# A minibinder on the strand face of a PilZ domain-containing protein

The binder covers a surface built mostly from β-strands on a PilZ domain-containing protein from Mycobacteriaceae. One part of that surface is rich in arginine, and the neighbouring part mixes hydrophobic and charged side chains.

Target: MTTSEKVSETEAEASEIAGESNGQEADAQAIVKRFVVTSHGGYRTRLAIPGVGPFSVVMVSTSEITAQDVPFQGNAVCQVHNVVPENGGVRVRGFIDFGADIRVQLAVFVA

Starting binder, 63 residues: SEELKEELAEKQIKEVEDKYQIALSLEEAQRIITAWKKGKRLSEKEIKELIKDKPPIFRDLNN

In silico complex, binder last:
């Protein structure tokens, strides 16, 4: 069981929402949720998502958002580091490369 | 042991994440860890003070 926190500063994670049924029944089984985090630097949180289990396939992307919750490409590099499913939710570690709190979304797709 | 204190700190951090649905900065998580290492678990009042100005992280943007 090796945990590696590797600094990866060049890539936003993309969530693939369209086109692929990840599992048996894409629209009936897929869960799509968006959460707002206000932070800077490294952070950790738990995203409560009913139906998730420890072996669920979970994808998370992140974007900076406006005060109206609209994603945009700003100058801050936003990263998702760890995505760890558990019963009823997902634990996430992320990083926001900015010197003060900004608002980002975590967009979650559970297959 | 030092490893046990870290496990207890991690447990409390997870309890805070579960109960309050917030994102903890590294600094806030470290304060909890440091308290456990000094044998001085933060009380519920001290936890509430630590996080009093943090917005909740759960927001269903599709609702």

Every structure and outcome here comes from a prediction model, and none has been measured in an experiment.

In the starting pose, the binder's first helix presents E10, I13, K14, E17 and D18 to target R44, R46 and R91. Binder I22, L24 and L26 make backbone hydrogen bonds along the target's G42–T45 stretch. The binder's C-terminal loop, or tail, follows target K33–T38 and reaches target D69. Each round makes one or more replacements in the working design, meaning the best variant so far, and is judged against it.

## The first helix and its partner loops

Round 1, E17Q + A23D, comes out far behind in the prediction. Binder E17 had rested against target R44 and T45, forming salt bridges with R44 and R91, while binder A23 lay against target V37. The variant has no reliable pose. Losing the charge beside the arginines and adding one beside a valine are both plausible causes.

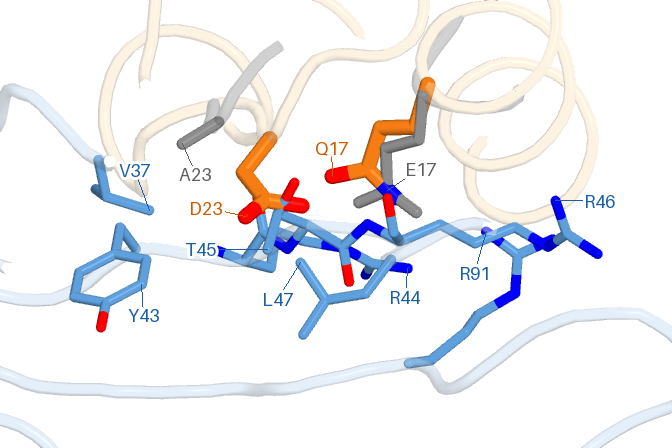
E17Q + A23D laid onto the earlier pose near target V37, R44, T45 and R91, with old side chains gray, new ones orange and target residues blue. In every panel, a dashed line is a polar contact in that particular model; the text follows the consensus of the predictions, so the two can differ.

In round 2, E17D + R59I is predicted to be severely damaging. Aspartate keeps the charge but is one methylene shorter, so it may fall short of the arginines. Isoleucine cannot maintain binder R59's salt bridge to target D69. With no dependable pose, neither explanation can be checked.

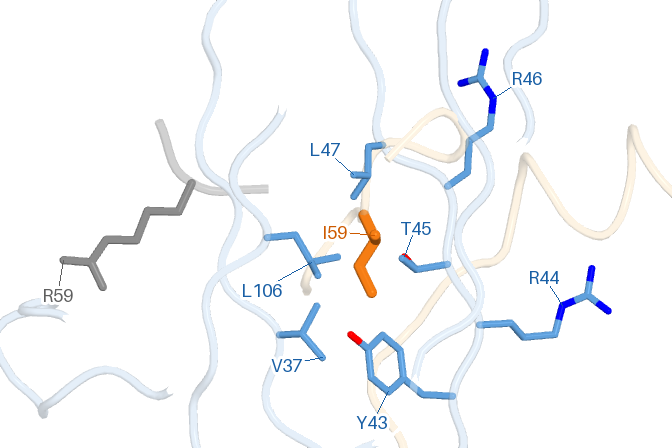
R59I overlaid on the earlier pose, with target V37, R44, L47 and L106.

Round 3 combines V16I + A23L + L61Y and is expected to give a much weaker binder. Binder V16 had no steady target contact, but A23 touched target V37, and L61 sat against target R34, V36 and D69. All three side chains grow, so crowding could be why the model cannot place this variant with confidence.

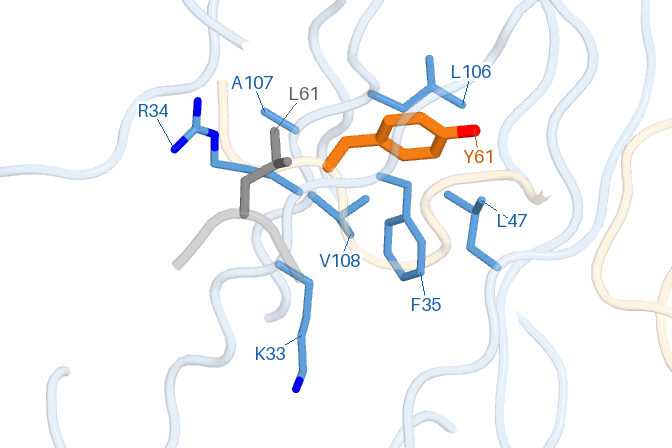
L61Y superimposed on the earlier pose, beside target K33, R34 and F35.

With E17D + L24E + P55N in round 4, the modelled interface deteriorates sharply. No convincing pose remains. Binder L24 had bonded to target R44 through the backbone, which glutamate could also do, and P55 had leaned on target T38. The shorter acid at 17, a lost hydrophobic side chain or a looser tail could each be responsible.

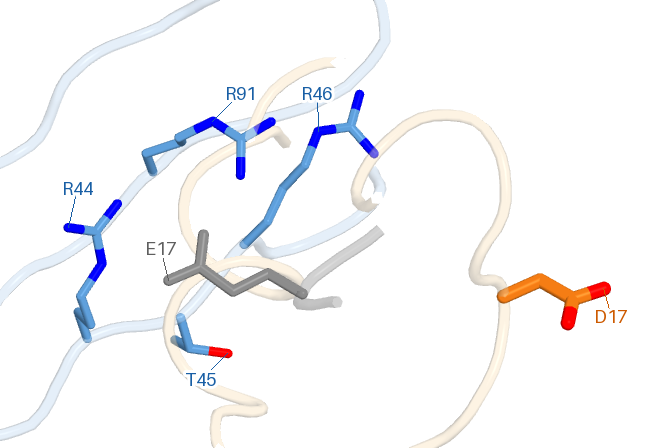
E17D on the earlier pose, with target R44, T45, R46 and R91.

Round 5, K14W + E17W + L61W, also falls far behind in the prediction. Binder K14 had lain against target R91, and tryptophan removes that meeting of positive charges. But the variant also gives up E17's salt bridges and puts bulky rings at three contact positions, which may explain its uncertain placement.

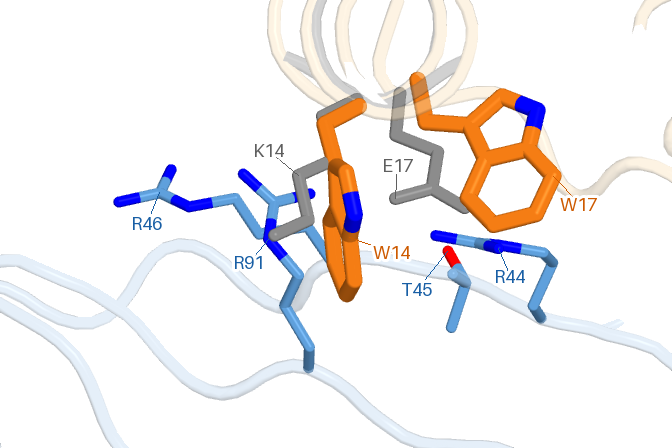
K14W + E17W laid onto the earlier pose, facing target R44, T45, R46 and R91.

The pair in round 6, I57F + L61K, is predicted to be very damaging. Binder I57 had contacted target V37, and L61 the patch around target V36. A ring and a charged side chain may fit these aliphatic positions poorly, though there is no trustworthy pose to inspect. The starting sequence remains the working design.

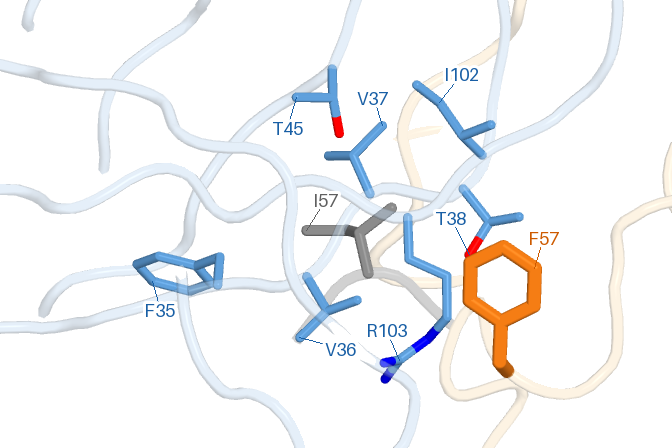
I57F overlaid on the earlier pose, along target F35, V36, V37 and T38.

Round 7 brings K14E + F58I, which comes out ahead in the prediction and becomes the working design. Binder E14 still rests against target R91, now without like-charge repulsion, although no salt bridge appears. Where F58 touched target F35, I58 lies against target V36 and pairs with its backbone, as suits a β-branched residue that favors extended conformations. Either replacement, or both, could supply the gain.

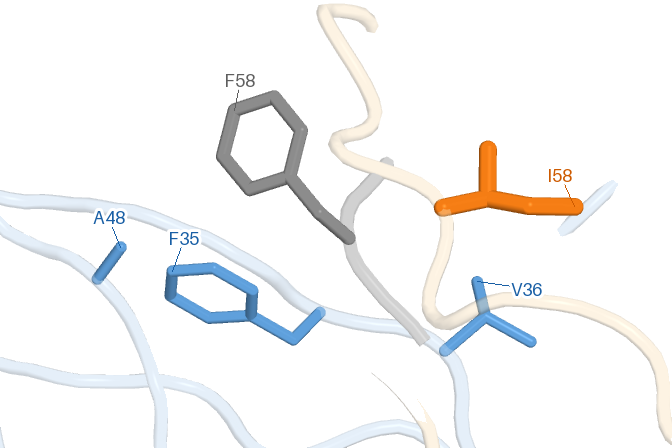
F58I with target F35, V36 and A48.

In round 8, E17A alone is expected to make a far weaker binder. Alanine removes the carboxylate that bridged target R44 and R91, along with most of the side chain that lay on R44 and T45, and the pose becomes unreliable. Since alanine is comfortable in a helix, the lost contacts are the likely cause. This also makes position 17 a strong suspect in the earlier combinations that changed it.

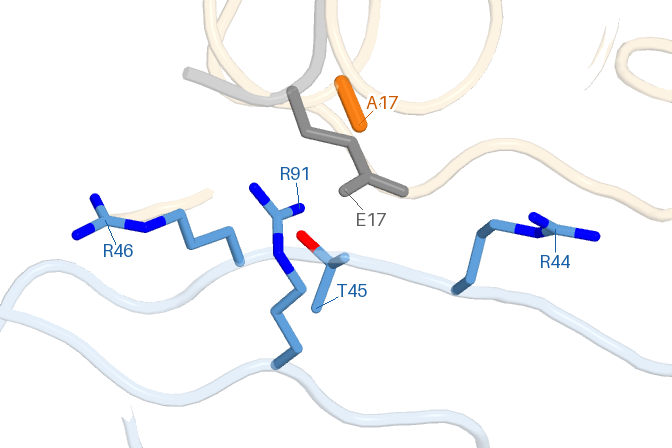
E17A among target R44, T45, R46 and R91.

## The C-terminal tip and the second helix

Round 9, N62V + N63V, is predicted to be tolerated, with no clear gain, and is not kept. In the working design both asparagines only graze target R34, and the valines do the same. Binder R59 picks up a contact with target F35, but the tip itself seems to contribute little.

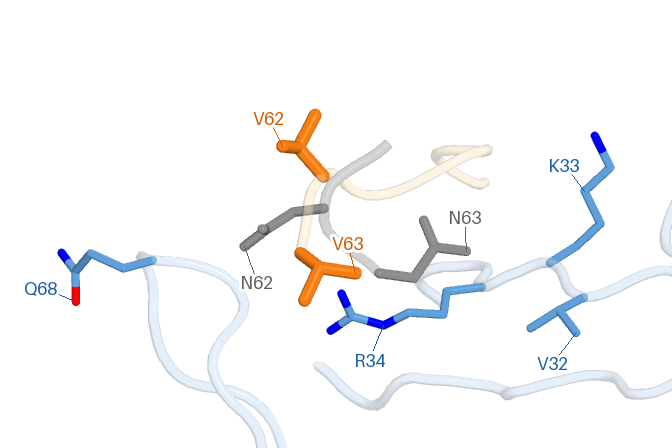
N62V + N63V near target V32, K33, R34 and Q68.

The modelled interface improves with L26D in round 10, and the replacement is carried forward. Both leucine and aspartate touch target G42 and hydrogen-bond to it backbone to backbone, so the local contacts do not explain the gain. Binder R59 again meets target F35, but that brought no clear benefit in round 9. Aspartate may suit the beginning of the second helix, or the generally positive target surface.

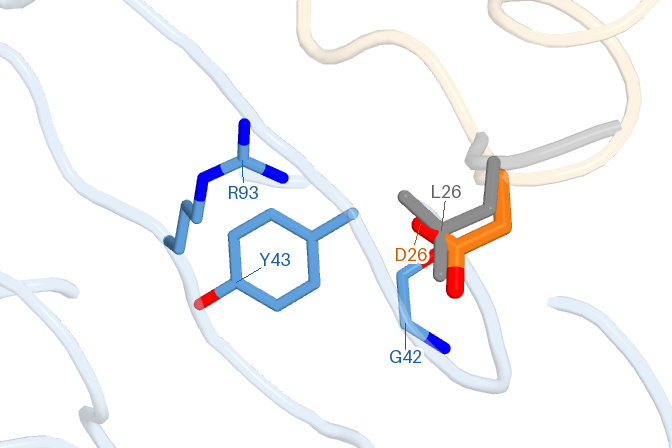
L26D beside target G42, Y43 and R93.

Round 11 tries L24K + A29I and lands far behind in the prediction. Binder L24 had paired with the backbone of target R44, a residue A29 only brushed. The variant cannot be placed reliably. Lysine may be repelled by the arginines, or the larger isoleucine may disturb the packing that positions this loop.

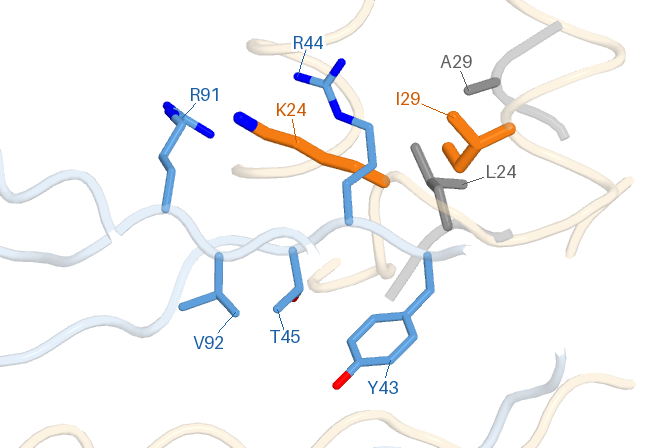
L24K + A29I superimposed on the earlier pose, with target Y43, R44, T45 and R91.

A29Y + D60Q, in round 12, is predicted to be damaging. Binder Y29 now rests on target R44. Q60 keeps D60's backbone bond to target R34, adds contact with R34 and V36, and hydrogen-bonds to target D69. Meanwhile binder A23 loses its packing on target V37, as does I58 on target V36. New contacts evidently do not guarantee a better prediction.

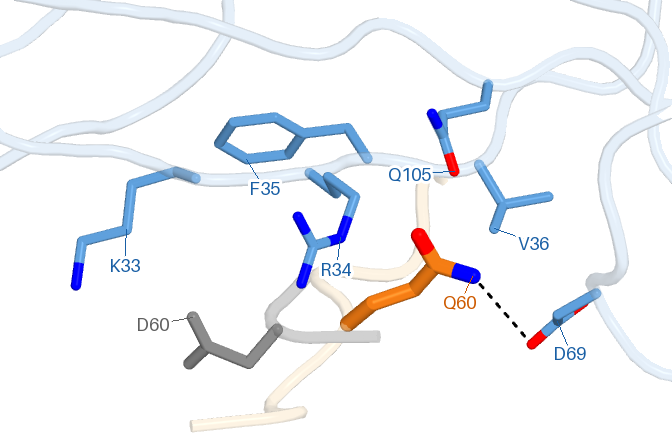
D60Q with target K33, R34, V36 and D69.

## The tail and the arginine cluster

Round 13 isolates L61K, which is expected to give a weaker binder. Leucine had nestled against target R34, V36 and D69, whereas lysine makes no lasting contact, even with the acidic D69. The site appears to prefer hydrophobic packing. The loss is smaller than in round 6, hinting that I57F also hurt there, although the working design has since changed.

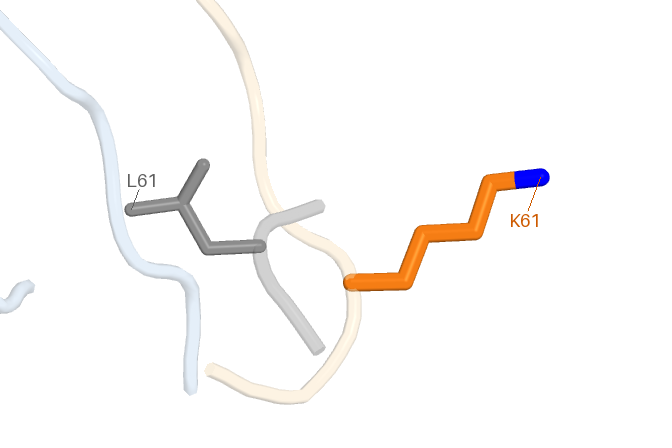
L61K, with the earlier binder laid onto the new pose.

In round 14, D60Q on its own comes out level in the prediction and is not adopted. The backbone bond to target R34 persists, and glutamine adds packing on target R34 and V36, this time without bonding to D69. Binder A23 and I58 lose the same packing as in round 12, so gains and losses may cancel. The comparison points to A29Y as the likely liability in that round.

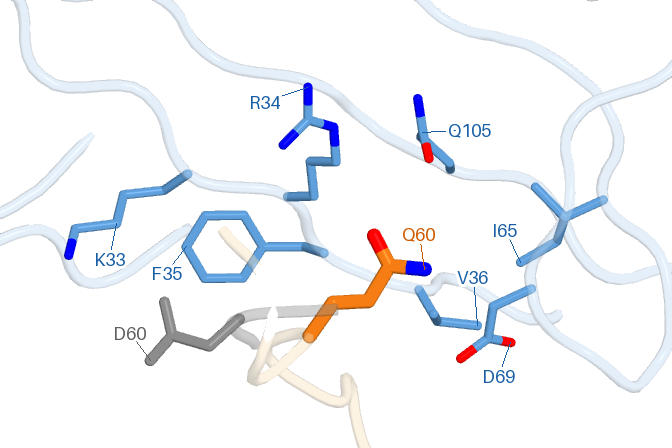
D60Q alongside target R34, V36, I65 and D69.

Round 15 introduces I58F + L61F + N63Q, and the modelled interface deteriorates. Back at binder position 58, phenylalanine gives up the backbone bond and packing with target V36 and merely skims F35. F61 leaves leucine's patch for target K33, and Q63 loses a marginal contact with target R34. The rings seem the likelier culprits, since the tip tolerated change in round 9.

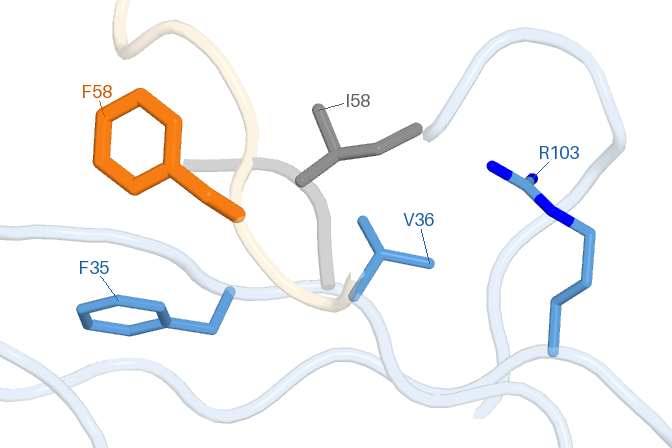
I58F near target F35, V36 and R103.

For round 16, E10L + D18N, the prediction is a much weaker binder. Binder E10 had formed a salt bridge with target R44, and D18 had done so with target R46 and R91. Both charges disappear, and so does any well-defined pose. Relieving D18's repulsion from target E86 apparently cannot compensate, though the share of each acid is unresolved.

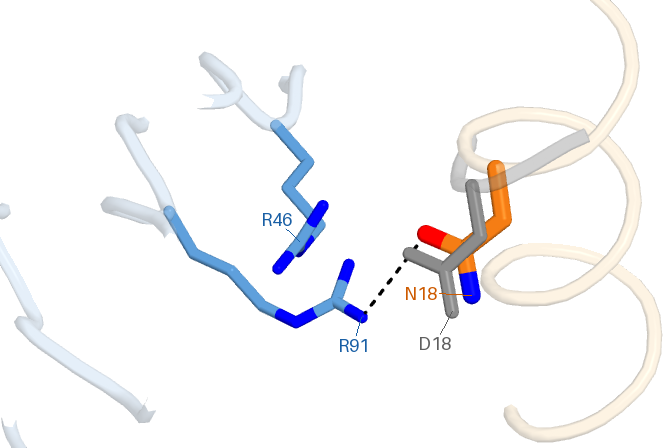
D18N facing target R46 and R91.

Round 17, I22L + I58V + L61F, comes out behind in the prediction. Binder L22 preserves the backbone hydrogen bond to target T45, and V58 preserves both the pairing and the packing with target V36. F61, however, holds none of leucine's contacts. That makes it the leading suspect, consistent with rounds 13 and 15, although it is not tested alone.

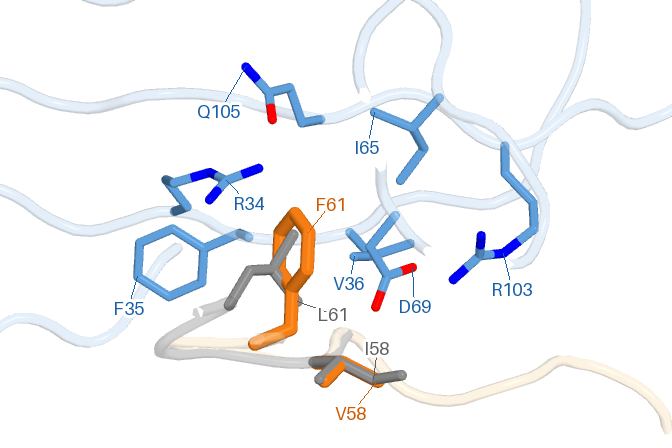
I58V + L61F with target R34, F35, V36 and D69.

In round 18, R41P + I57V + D60Q is predicted to be advantageous, and all three enter the working design. Binder I57 had been touching target F35, T45 and L47, while the smaller valine sits on F35 and V37. Q60 retains the backbone bond to target R34, lies against R34, V36 and D69, and hydrogen-bonds to D69. Binder A23 and I58 again lose their packing on target V37 and V36.

Binder position 41 has no steady target contact before or after, so any effect of proline is probably on loop shape. Because D60Q alone was neutral, the gain presumably needs at least one of its companions.

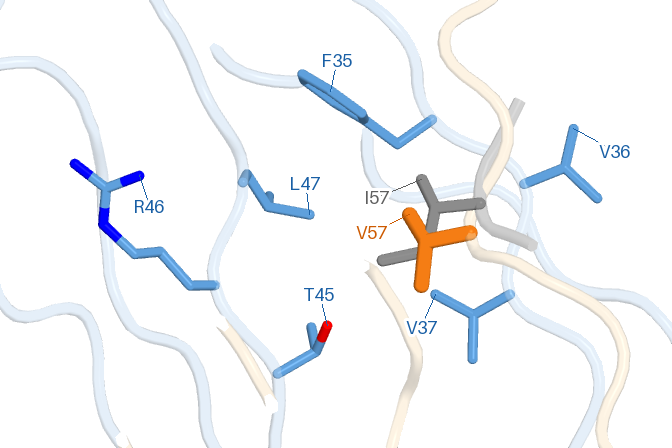
I57V among target F35, V37, T45 and L47.

Round 19 makes E14H + E17L + Q60S, and the modelled interface deteriorates badly, so the working design stands. Two acids beside target R91 are removed, and serine is probably too short to reproduce glutamine's contacts with target V36 and D69. No credible pose emerges. Judging from round 8, losing E17 could be enough.

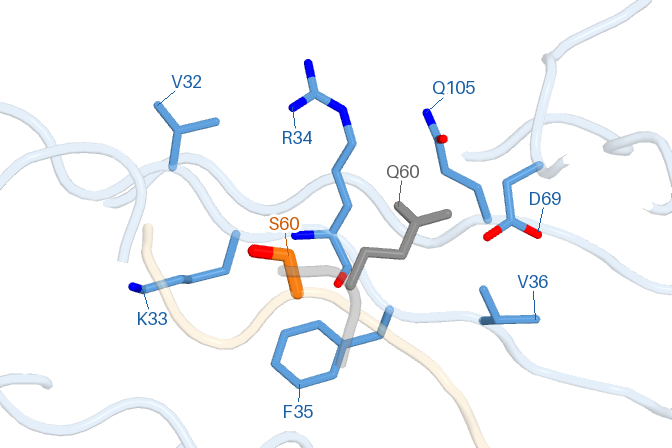
Q60S laid onto the earlier pose, with target R34, V36 and D69.

## The interface as a whole

The best variant of the series is the one from round 18. It carries K14E + L26D + R41P + I57V + F58I + D60Q, has a confidently modelled interface and comes out far ahead of the start in the prediction.

Final binder: SEELKEELAEKQIEEVEDKYQIALSDEEAQRIITAWKKGKPLSEKEIKELIKDKPPVIRQLNN

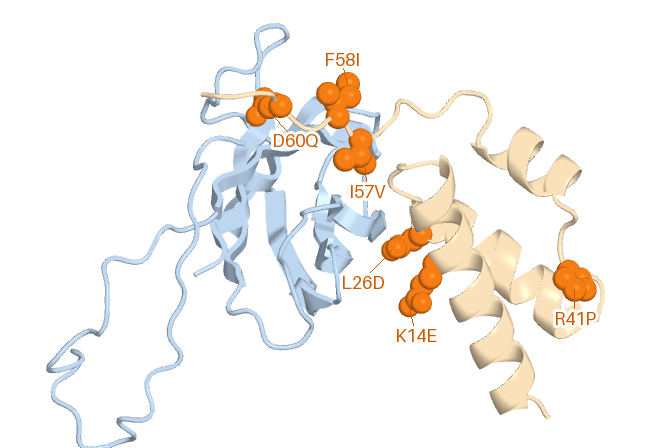
The final complex, with the target pale blue, the binder pale orange and side chains that differ from the start as orange spheres.

Above all, the predictions favor an acidic helix face against target R44, R46 and R91. Glutamate at binder position 17 has the clearest support: it bridges R44 and R91, and every variant lacking it falls far behind. E10 and D18 matter at least as a pair, I13 supplies packing on R44, and glutamate at 14 belongs to a favorable combination.

Next to that face, binder positions 22, 24 and 26 hold the target through backbone hydrogen bonds. Aspartate is favored over leucine at 26. Charged residues at 24 and larger ones at 23 or 29 appear only in losing combinations, so L24 and the two alanines are the safer choices.

Along target R34–V37, the predictions favor a tail with compact β-branched residues at 57 and 58 and backbone pairing at 58 and 60. Glutamine at 60 can reach target D69 but is neutral alone. Leucine remains the best-supported residue at 61, even though it has no steady contact in the final model, while 62 and 63 tolerate valine. The changes to avoid are stripping acids from the first helix, placing lysine at 61 and, on evidence from combined replacements, putting aromatic rings at 57, 58 or 61.